Scientist: The target is the phage PhiH1 repressor protein from Natrialbaceae: MRTHASWMSKNDDRILEYLAHHGPQRALELRSALADRSAALDFRPMYLQKRLEILADAGLVSYDGLKYDVSSRGRAYLAGEFDASTLSRRRSS

The starting antibody Fv is: VH: QVQLQQSGPRLVRPSQTLSLTCAISGDSISNSYRYWSWIRQSPSRGLEWLGRTDLGDDDLNDYAVSVKSRITVNPDTSRNQFTLQLNSVTPEDTALYYCARTDEQNGNSGFDYWGQGTLVTVSS VL: QSALTQPASVSGSPGQSITISCTGTSSDVGRYDFVSWYQQHPDKAPKVLLYDVTKRSSGVSSRFSGSKSGNTASLTISGLQAEDQADYHCSSYAFLGLWVFGGGTKLTVL

Colleague: All structures and binding effects here are computed predictions, not laboratory measurements.

Scientist: Numbering each chain sequentially, the first trial puts phenylalanine in place of heavy-chain Asp57 and tyrosine in place of light-chain Phe95. What happens?

Colleague: Predicted binding is stronger, and this becomes the parent sequence. The aspartate rests against target Tyr47 alone, while phenylalanine also reaches Phe43 and Arg44, surfaces that suit an aromatic ring. Light-chain Tyr95 stays against target Glu53 and adds a hydrogen bond to target Asp57. Either mutation could be responsible.

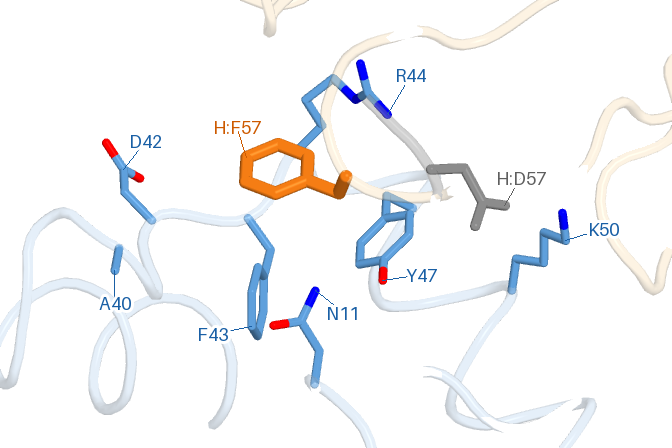
Phenylalanine (orange) in place of heavy-chain Asp57 (gray), with target residues including Phe43, Arg44 and Tyr47 in blue. Throughout, dashed lines are the polar contacts of just the one model drawn; a bond that most other predictions lack is treated as absent in the text.

Scientist: What about asparagine in place of heavy-chain Arg34, with tyrosine in place of heavy-chain Asp58?

Colleague: That variant is predicted to bind far worse, so the parent stays. Arg34 hydrogen-bonds through its backbone to target Arg44, and Asp58 only grazes target Tyr47. The variant cannot be placed reliably on the target, leaving the cause unclear.

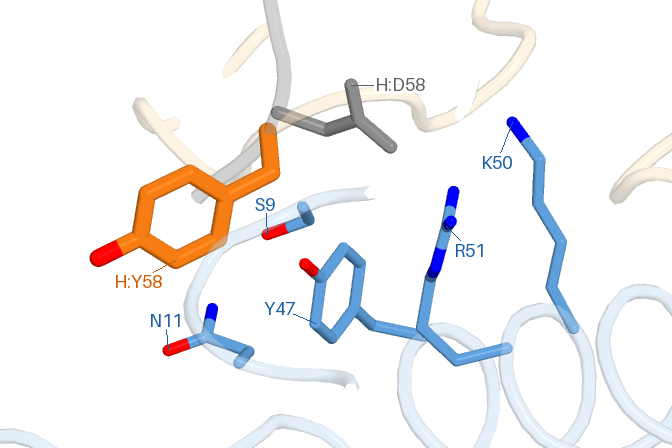
Tyrosine in place of heavy-chain Asp58, with target Ser9, Tyr47 and Arg51.

Scientist: And aspartate back in place of heavy-chain Phe57, on its own?

Colleague: It is predicted to weaken binding greatly, and we keep phenylalanine. Without the ring against target Phe43, Arg44 and Tyr47, no dependable arrangement emerges. That packing seems important in this parent, although the starting design does dock with aspartate.

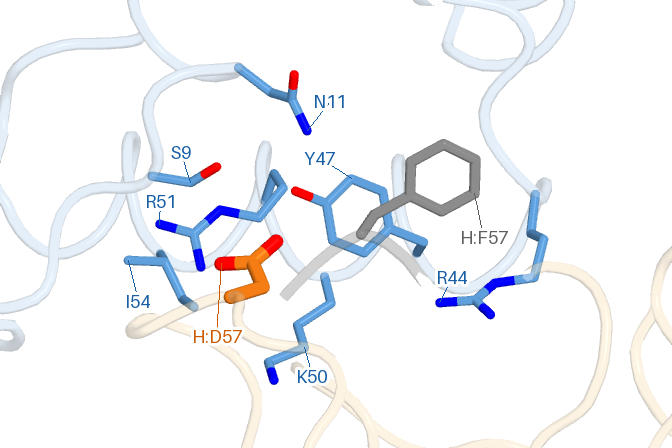
Aspartate in place of heavy-chain Phe57, overlaid on the parent's pose, with target Arg44, Tyr47 and Lys50.

Scientist: How does lysine in place of heavy-chain Ser32 fare?

Colleague: It is predicted to be helpful and joins the parent sequence. The residue's backbone still hydrogen-bonds to target Arg44, and lysine adds a hydrogen bond to the backbone of target Ala39. Its length probably reaches a partner too distant for serine.

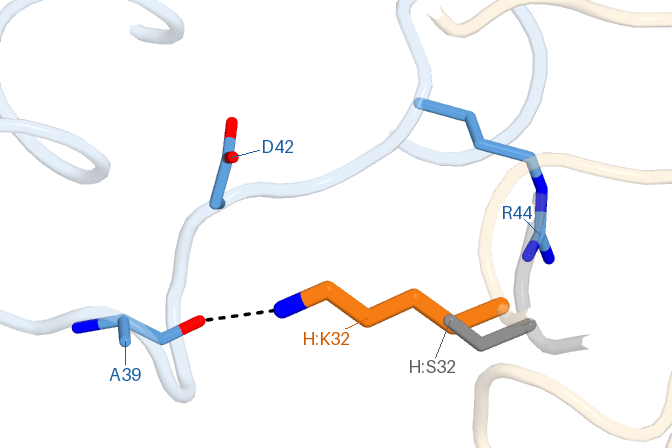
Lysine in place of heavy-chain Ser32, with target Ala39, Asp42 and Arg44.

Scientist: Suppose we have valine in place of heavy-chain Phe57 and glutamate in place of light-chain Tyr93.

Colleague: Predicted binding is much weaker, and neither is kept. In the parent, Phe57 covers target Phe43, Arg44 and Tyr47, while Tyr93 lies against target Met46 and Gln49 and hydrogen-bonds to Glu53. The variant's placement is uncertain. Valine may be too small, or glutamate may repel Glu53.

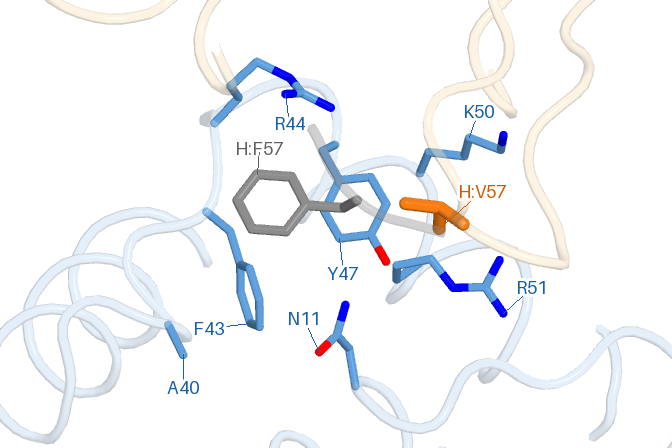
Valine in place of heavy-chain Phe57, overlaid on the parent's pose, with target Phe43, Arg44 and Tyr47.

Scientist: What does methionine in place of light-chain Trp99 do?

Colleague: It is predicted to strengthen binding greatly and is carried forward. Both side chains touch target Met46, but light-chain Tyr93 now gains a hydrogen bond to the backbone of target Lys50. A slimmer, flexible side chain may let the surfaces settle together, though the contacts only partly explain so large a gain.

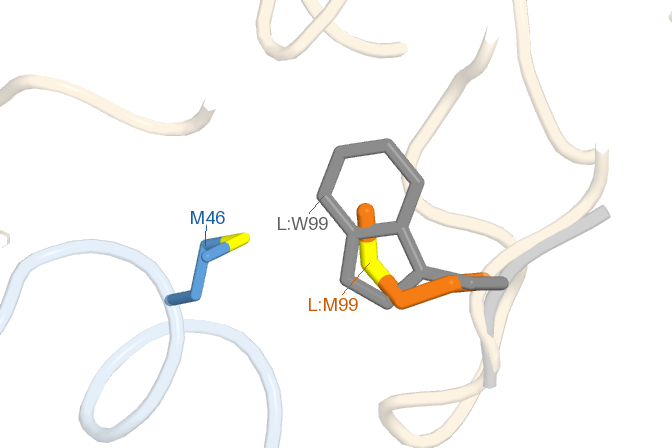
Methionine in place of light-chain Trp99, with target Met46.

Scientist: Next come serine in place of heavy-chain Asp54 and aspartate in place of heavy-chain Leu60.

Colleague: This variant is predicted to bind better and becomes the parent sequence. Position 54 trades its salt bridge with target Arg44 for a hydrogen bond, while heavy-chain Asp59 gains a bridge to Arg44 and loses one to target Arg51. Leu60 hardly reaches target Lys50, whereas Asp60 bonds to it through its backbone and pairs with target Arg89. The acids may now be better distributed over this basic surface, but neither mutation is tested alone.

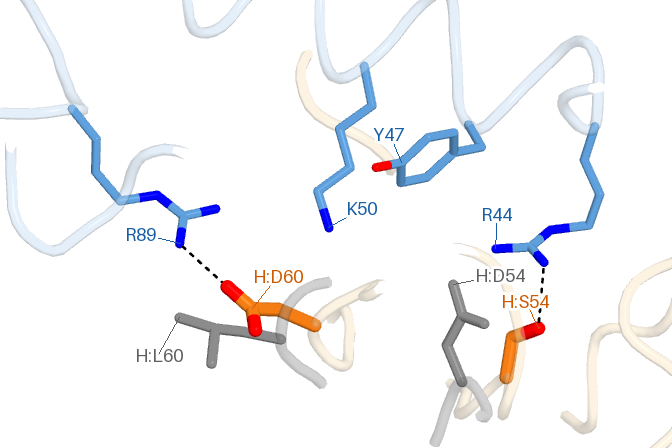
Aspartate in place of heavy-chain Leu60 and serine in place of heavy-chain Asp54, with target Arg44, Lys50 and Arg89.

Scientist: What follows from arginine in place of heavy-chain Tyr35 and methionine in place of heavy-chain Ser109?

Colleague: The pair is predicted to be very harmful and is dropped. Tyr35 lies against target Arg44 and Met46, hydrogen-bonding to Arg44 and the Tyr47 backbone. Arginine loses those bonds and brings a positive charge beside Arg44, and heavy-chain Lys32 loses both its hydrogen bonds. Position 109 touches Met46 either way. Repulsion is plausible, though methionine's bulk could contribute.

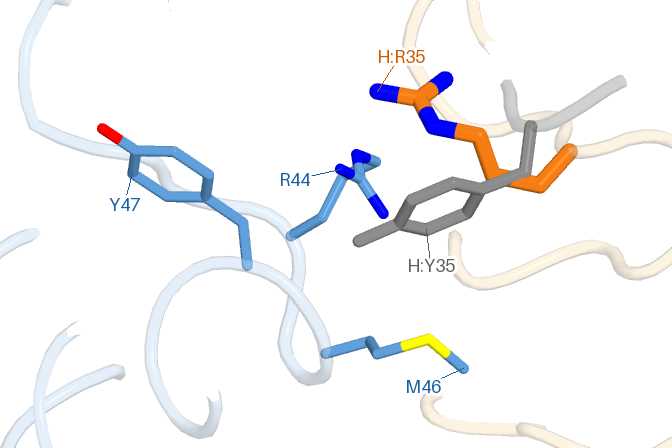
Arginine in place of heavy-chain Tyr35, with target Arg44, Met46 and Tyr47.

Scientist: And glycine in place of heavy-chain Tyr33, with aspartate in place of heavy-chain Glu104?

Colleague: Predicted binding is weaker, so the parent stands. Glycine gives up tyrosine's packing and hydrogen bond with target Asp42, and heavy-chain Lys32 and Tyr35 lose hydrogen bonds too. Asp104 retains glutamate's contacts with target Arg44, Pro45 and Met46 and adds a bond to the Tyr47 backbone. A loosened loop around glycine is one possible explanation.

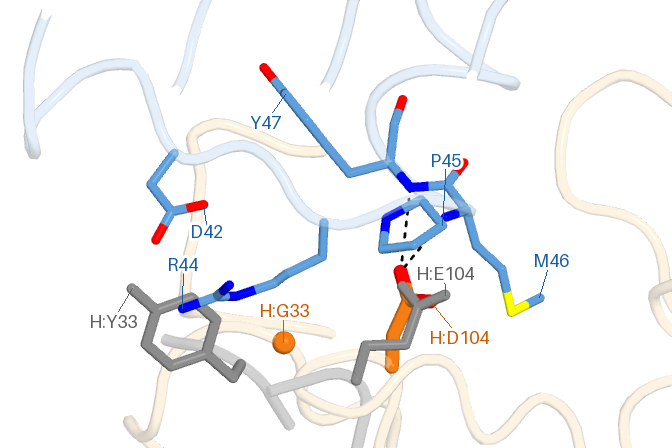
Aspartate in place of heavy-chain Glu104 and glycine in place of heavy-chain Tyr33, with target Asp42, Arg44 and Met46.

Scientist: How about tyrosine in place of heavy-chain Gly56 and tryptophan in place of heavy-chain Thr102?

Colleague: Together they are predicted to weaken binding and are set aside. Tryptophan presses on target Met46, which threonine only brushes, but heavy-chain Ser109 loses its contact there. Tyrosine forfeits glycine's backbone hydrogen bond to target Arg44, and neighbouring heavy-chain Phe57 loses its own to target Tyr47. The added bulk may displace useful contacts.

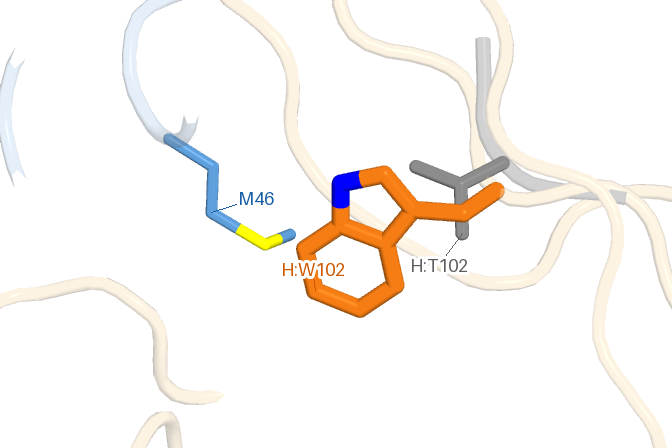
Tryptophan in place of heavy-chain Thr102, with target Met46.

Scientist: What is the effect of threonine in place of heavy-chain Asp58?

Colleague: Predicted binding is about the same, and aspartate stays. Its hydrogen bond to target Ser9 gives way to glancing contact with Ser9 and Tyr47, and heavy-chain Phe57 again loses its backbone bond to Tyr47. Neither bond appears essential.

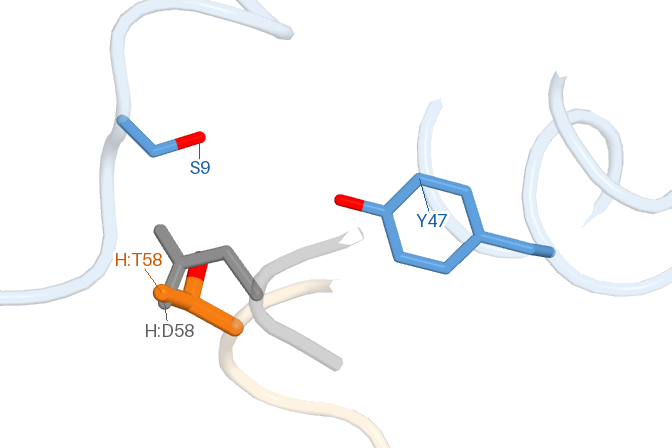
Threonine in place of heavy-chain Asp58, with target Ser9 and Tyr47.

Scientist: Another trial has aspartate in place of heavy-chain Tyr33 and phenylalanine in place of heavy-chain Arg52.

Colleague: It is predicted to bind worse, leaving the parent unchanged. Position 33 leaves target Asp42, perhaps repelled, and forms a salt bridge with target Arg44. Position 52 makes little contact before or after. Heavy-chain Lys32 and Tyr35 lose the same bonds as with glycine at 33, suggesting that Tyr33 steadies this loop, although both trials include a second mutation.

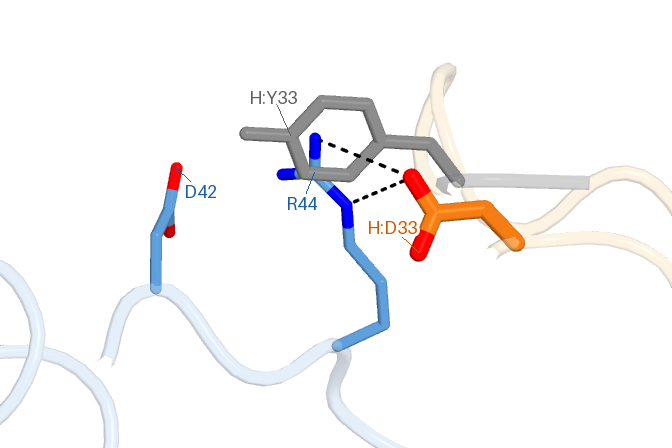
Aspartate in place of heavy-chain Tyr33, with target Asp42 and Arg44.

Scientist: And phenylalanine in place of light-chain Leu96?

Colleague: It is predicted to be harmless but no real help, so leucine remains. Both residues touch target Glu53 and Ile54 and make a backbone hydrogen bond to Glu53. The ring also reaches target Asp57, Arg91 and Ser92, but light-chain Met99 loses touch with target Met46, which may offset that.

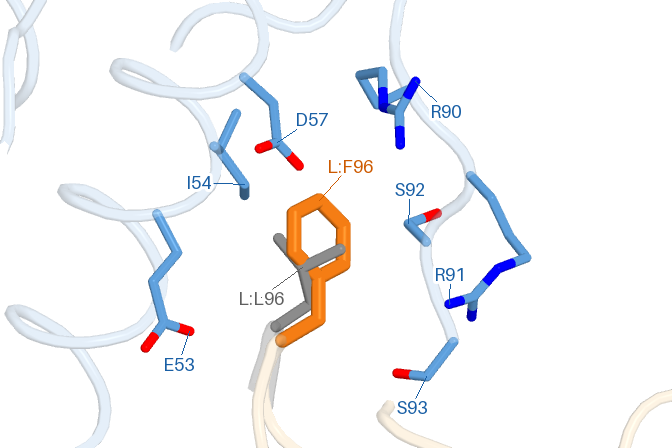
Phenylalanine in place of light-chain Leu96, with target Glu53, Ile54, Asp57, Arg91 and Ser92.

Scientist: What happens with arginine in place of heavy-chain Asn61?

Colleague: Predicted binding is essentially unchanged, and the mutation is not adopted. Either side chain merely skims target Lys50, probably too remotely for the added charge to matter.

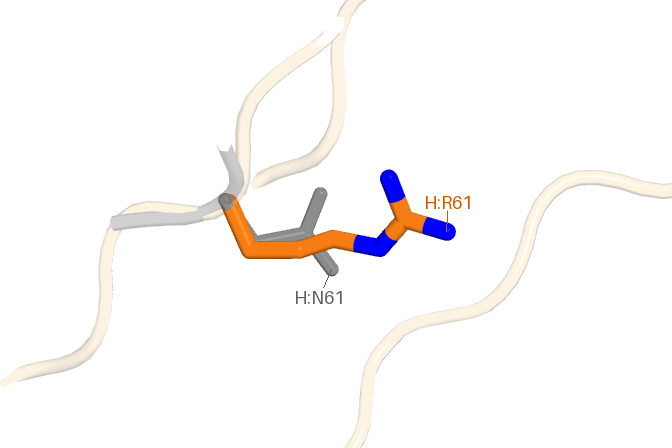
Arginine in place of heavy-chain Asn61, with no target residue near enough to draw.

Scientist: And isoleucine in place of heavy-chain Tyr35?

Colleague: It is predicted to bind about as well, and the parent is retained. Isoleucine still rests on target Arg44 but loses tyrosine's hydrogen bonds and its contact with target Met46. Those seem dispensable, so the earlier trial with arginine here more likely suffers from the charge or the accompanying mutation.

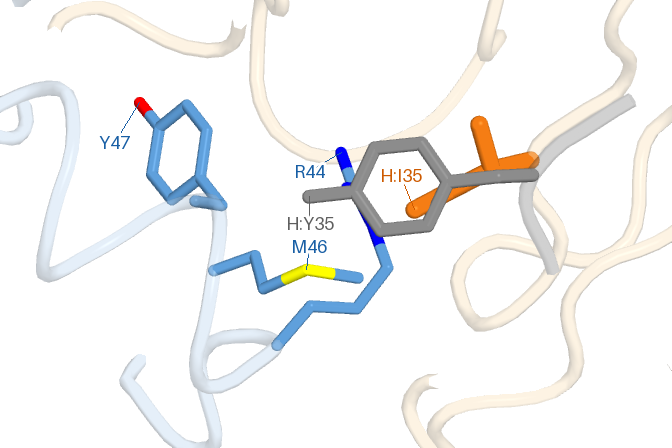
Isoleucine in place of heavy-chain Tyr35, with target Arg44, Met46 and Tyr47.

Scientist: Which sequence comes out best overall?

Colleague: The one with heavy-chain Lys32, Ser54, Phe57 and Asp60 and light-chain Tyr95 and Met99. It is predicted to bind far better than the start, with a confidently modelled interface: VH: QVQLQQSGPRLVRPSQTLSLTCAISGDSISNKYRYWSWIRQSPSRGLEWLGRTSLGFDDDNDYAVSVKSRITVNPDTSRNQFTLQLNSVTPEDTALYYCARTDEQNGNSGFDYWGQGTLVTVSS VL: QSALTQPASVSGSPGQSITISCTGTSSDVGRYDFVSWYQQHPDKAPKVLLYDVTKRSSGVSSRFSGSKSGNTASLTISGLQAEDQADYHCSSYAYLGLMVFGGGTKLTVL

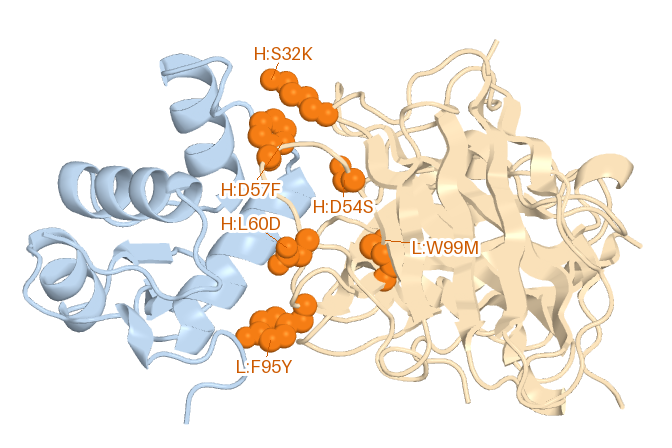
The whole final complex, with the target pale blue, the binder pale orange and side chains that differ from the start as orange spheres.

Scientist: So what does this target want from a binder?

Colleague: The predictions most clearly favor an aromatic ring at heavy-chain 57 against target Phe43, Arg44 and Tyr47, a flexible hydrophobic side chain at light-chain 99 against target Met46, and a long hydrogen-bond donor at heavy-chain 32.

With less direct support, they favor tyrosine at heavy-chain 33 beside target Asp42, a small polar residue at heavy-chain 54, and acids at heavy-chain 59, 60 and 62 facing the target's basic Arg44, Lys50 and Arg89. Light-chain tyrosines 32, 93 and 95 supply hydrogen bonds to the target's acidic patch at Glu53 and Asp57.

They argue against aspartate at heavy-chain 57. From paired mutations only, they also caution against positive charge at heavy-chain 35, an acid at light-chain 93, and bulky rings at heavy-chain 56 and 102.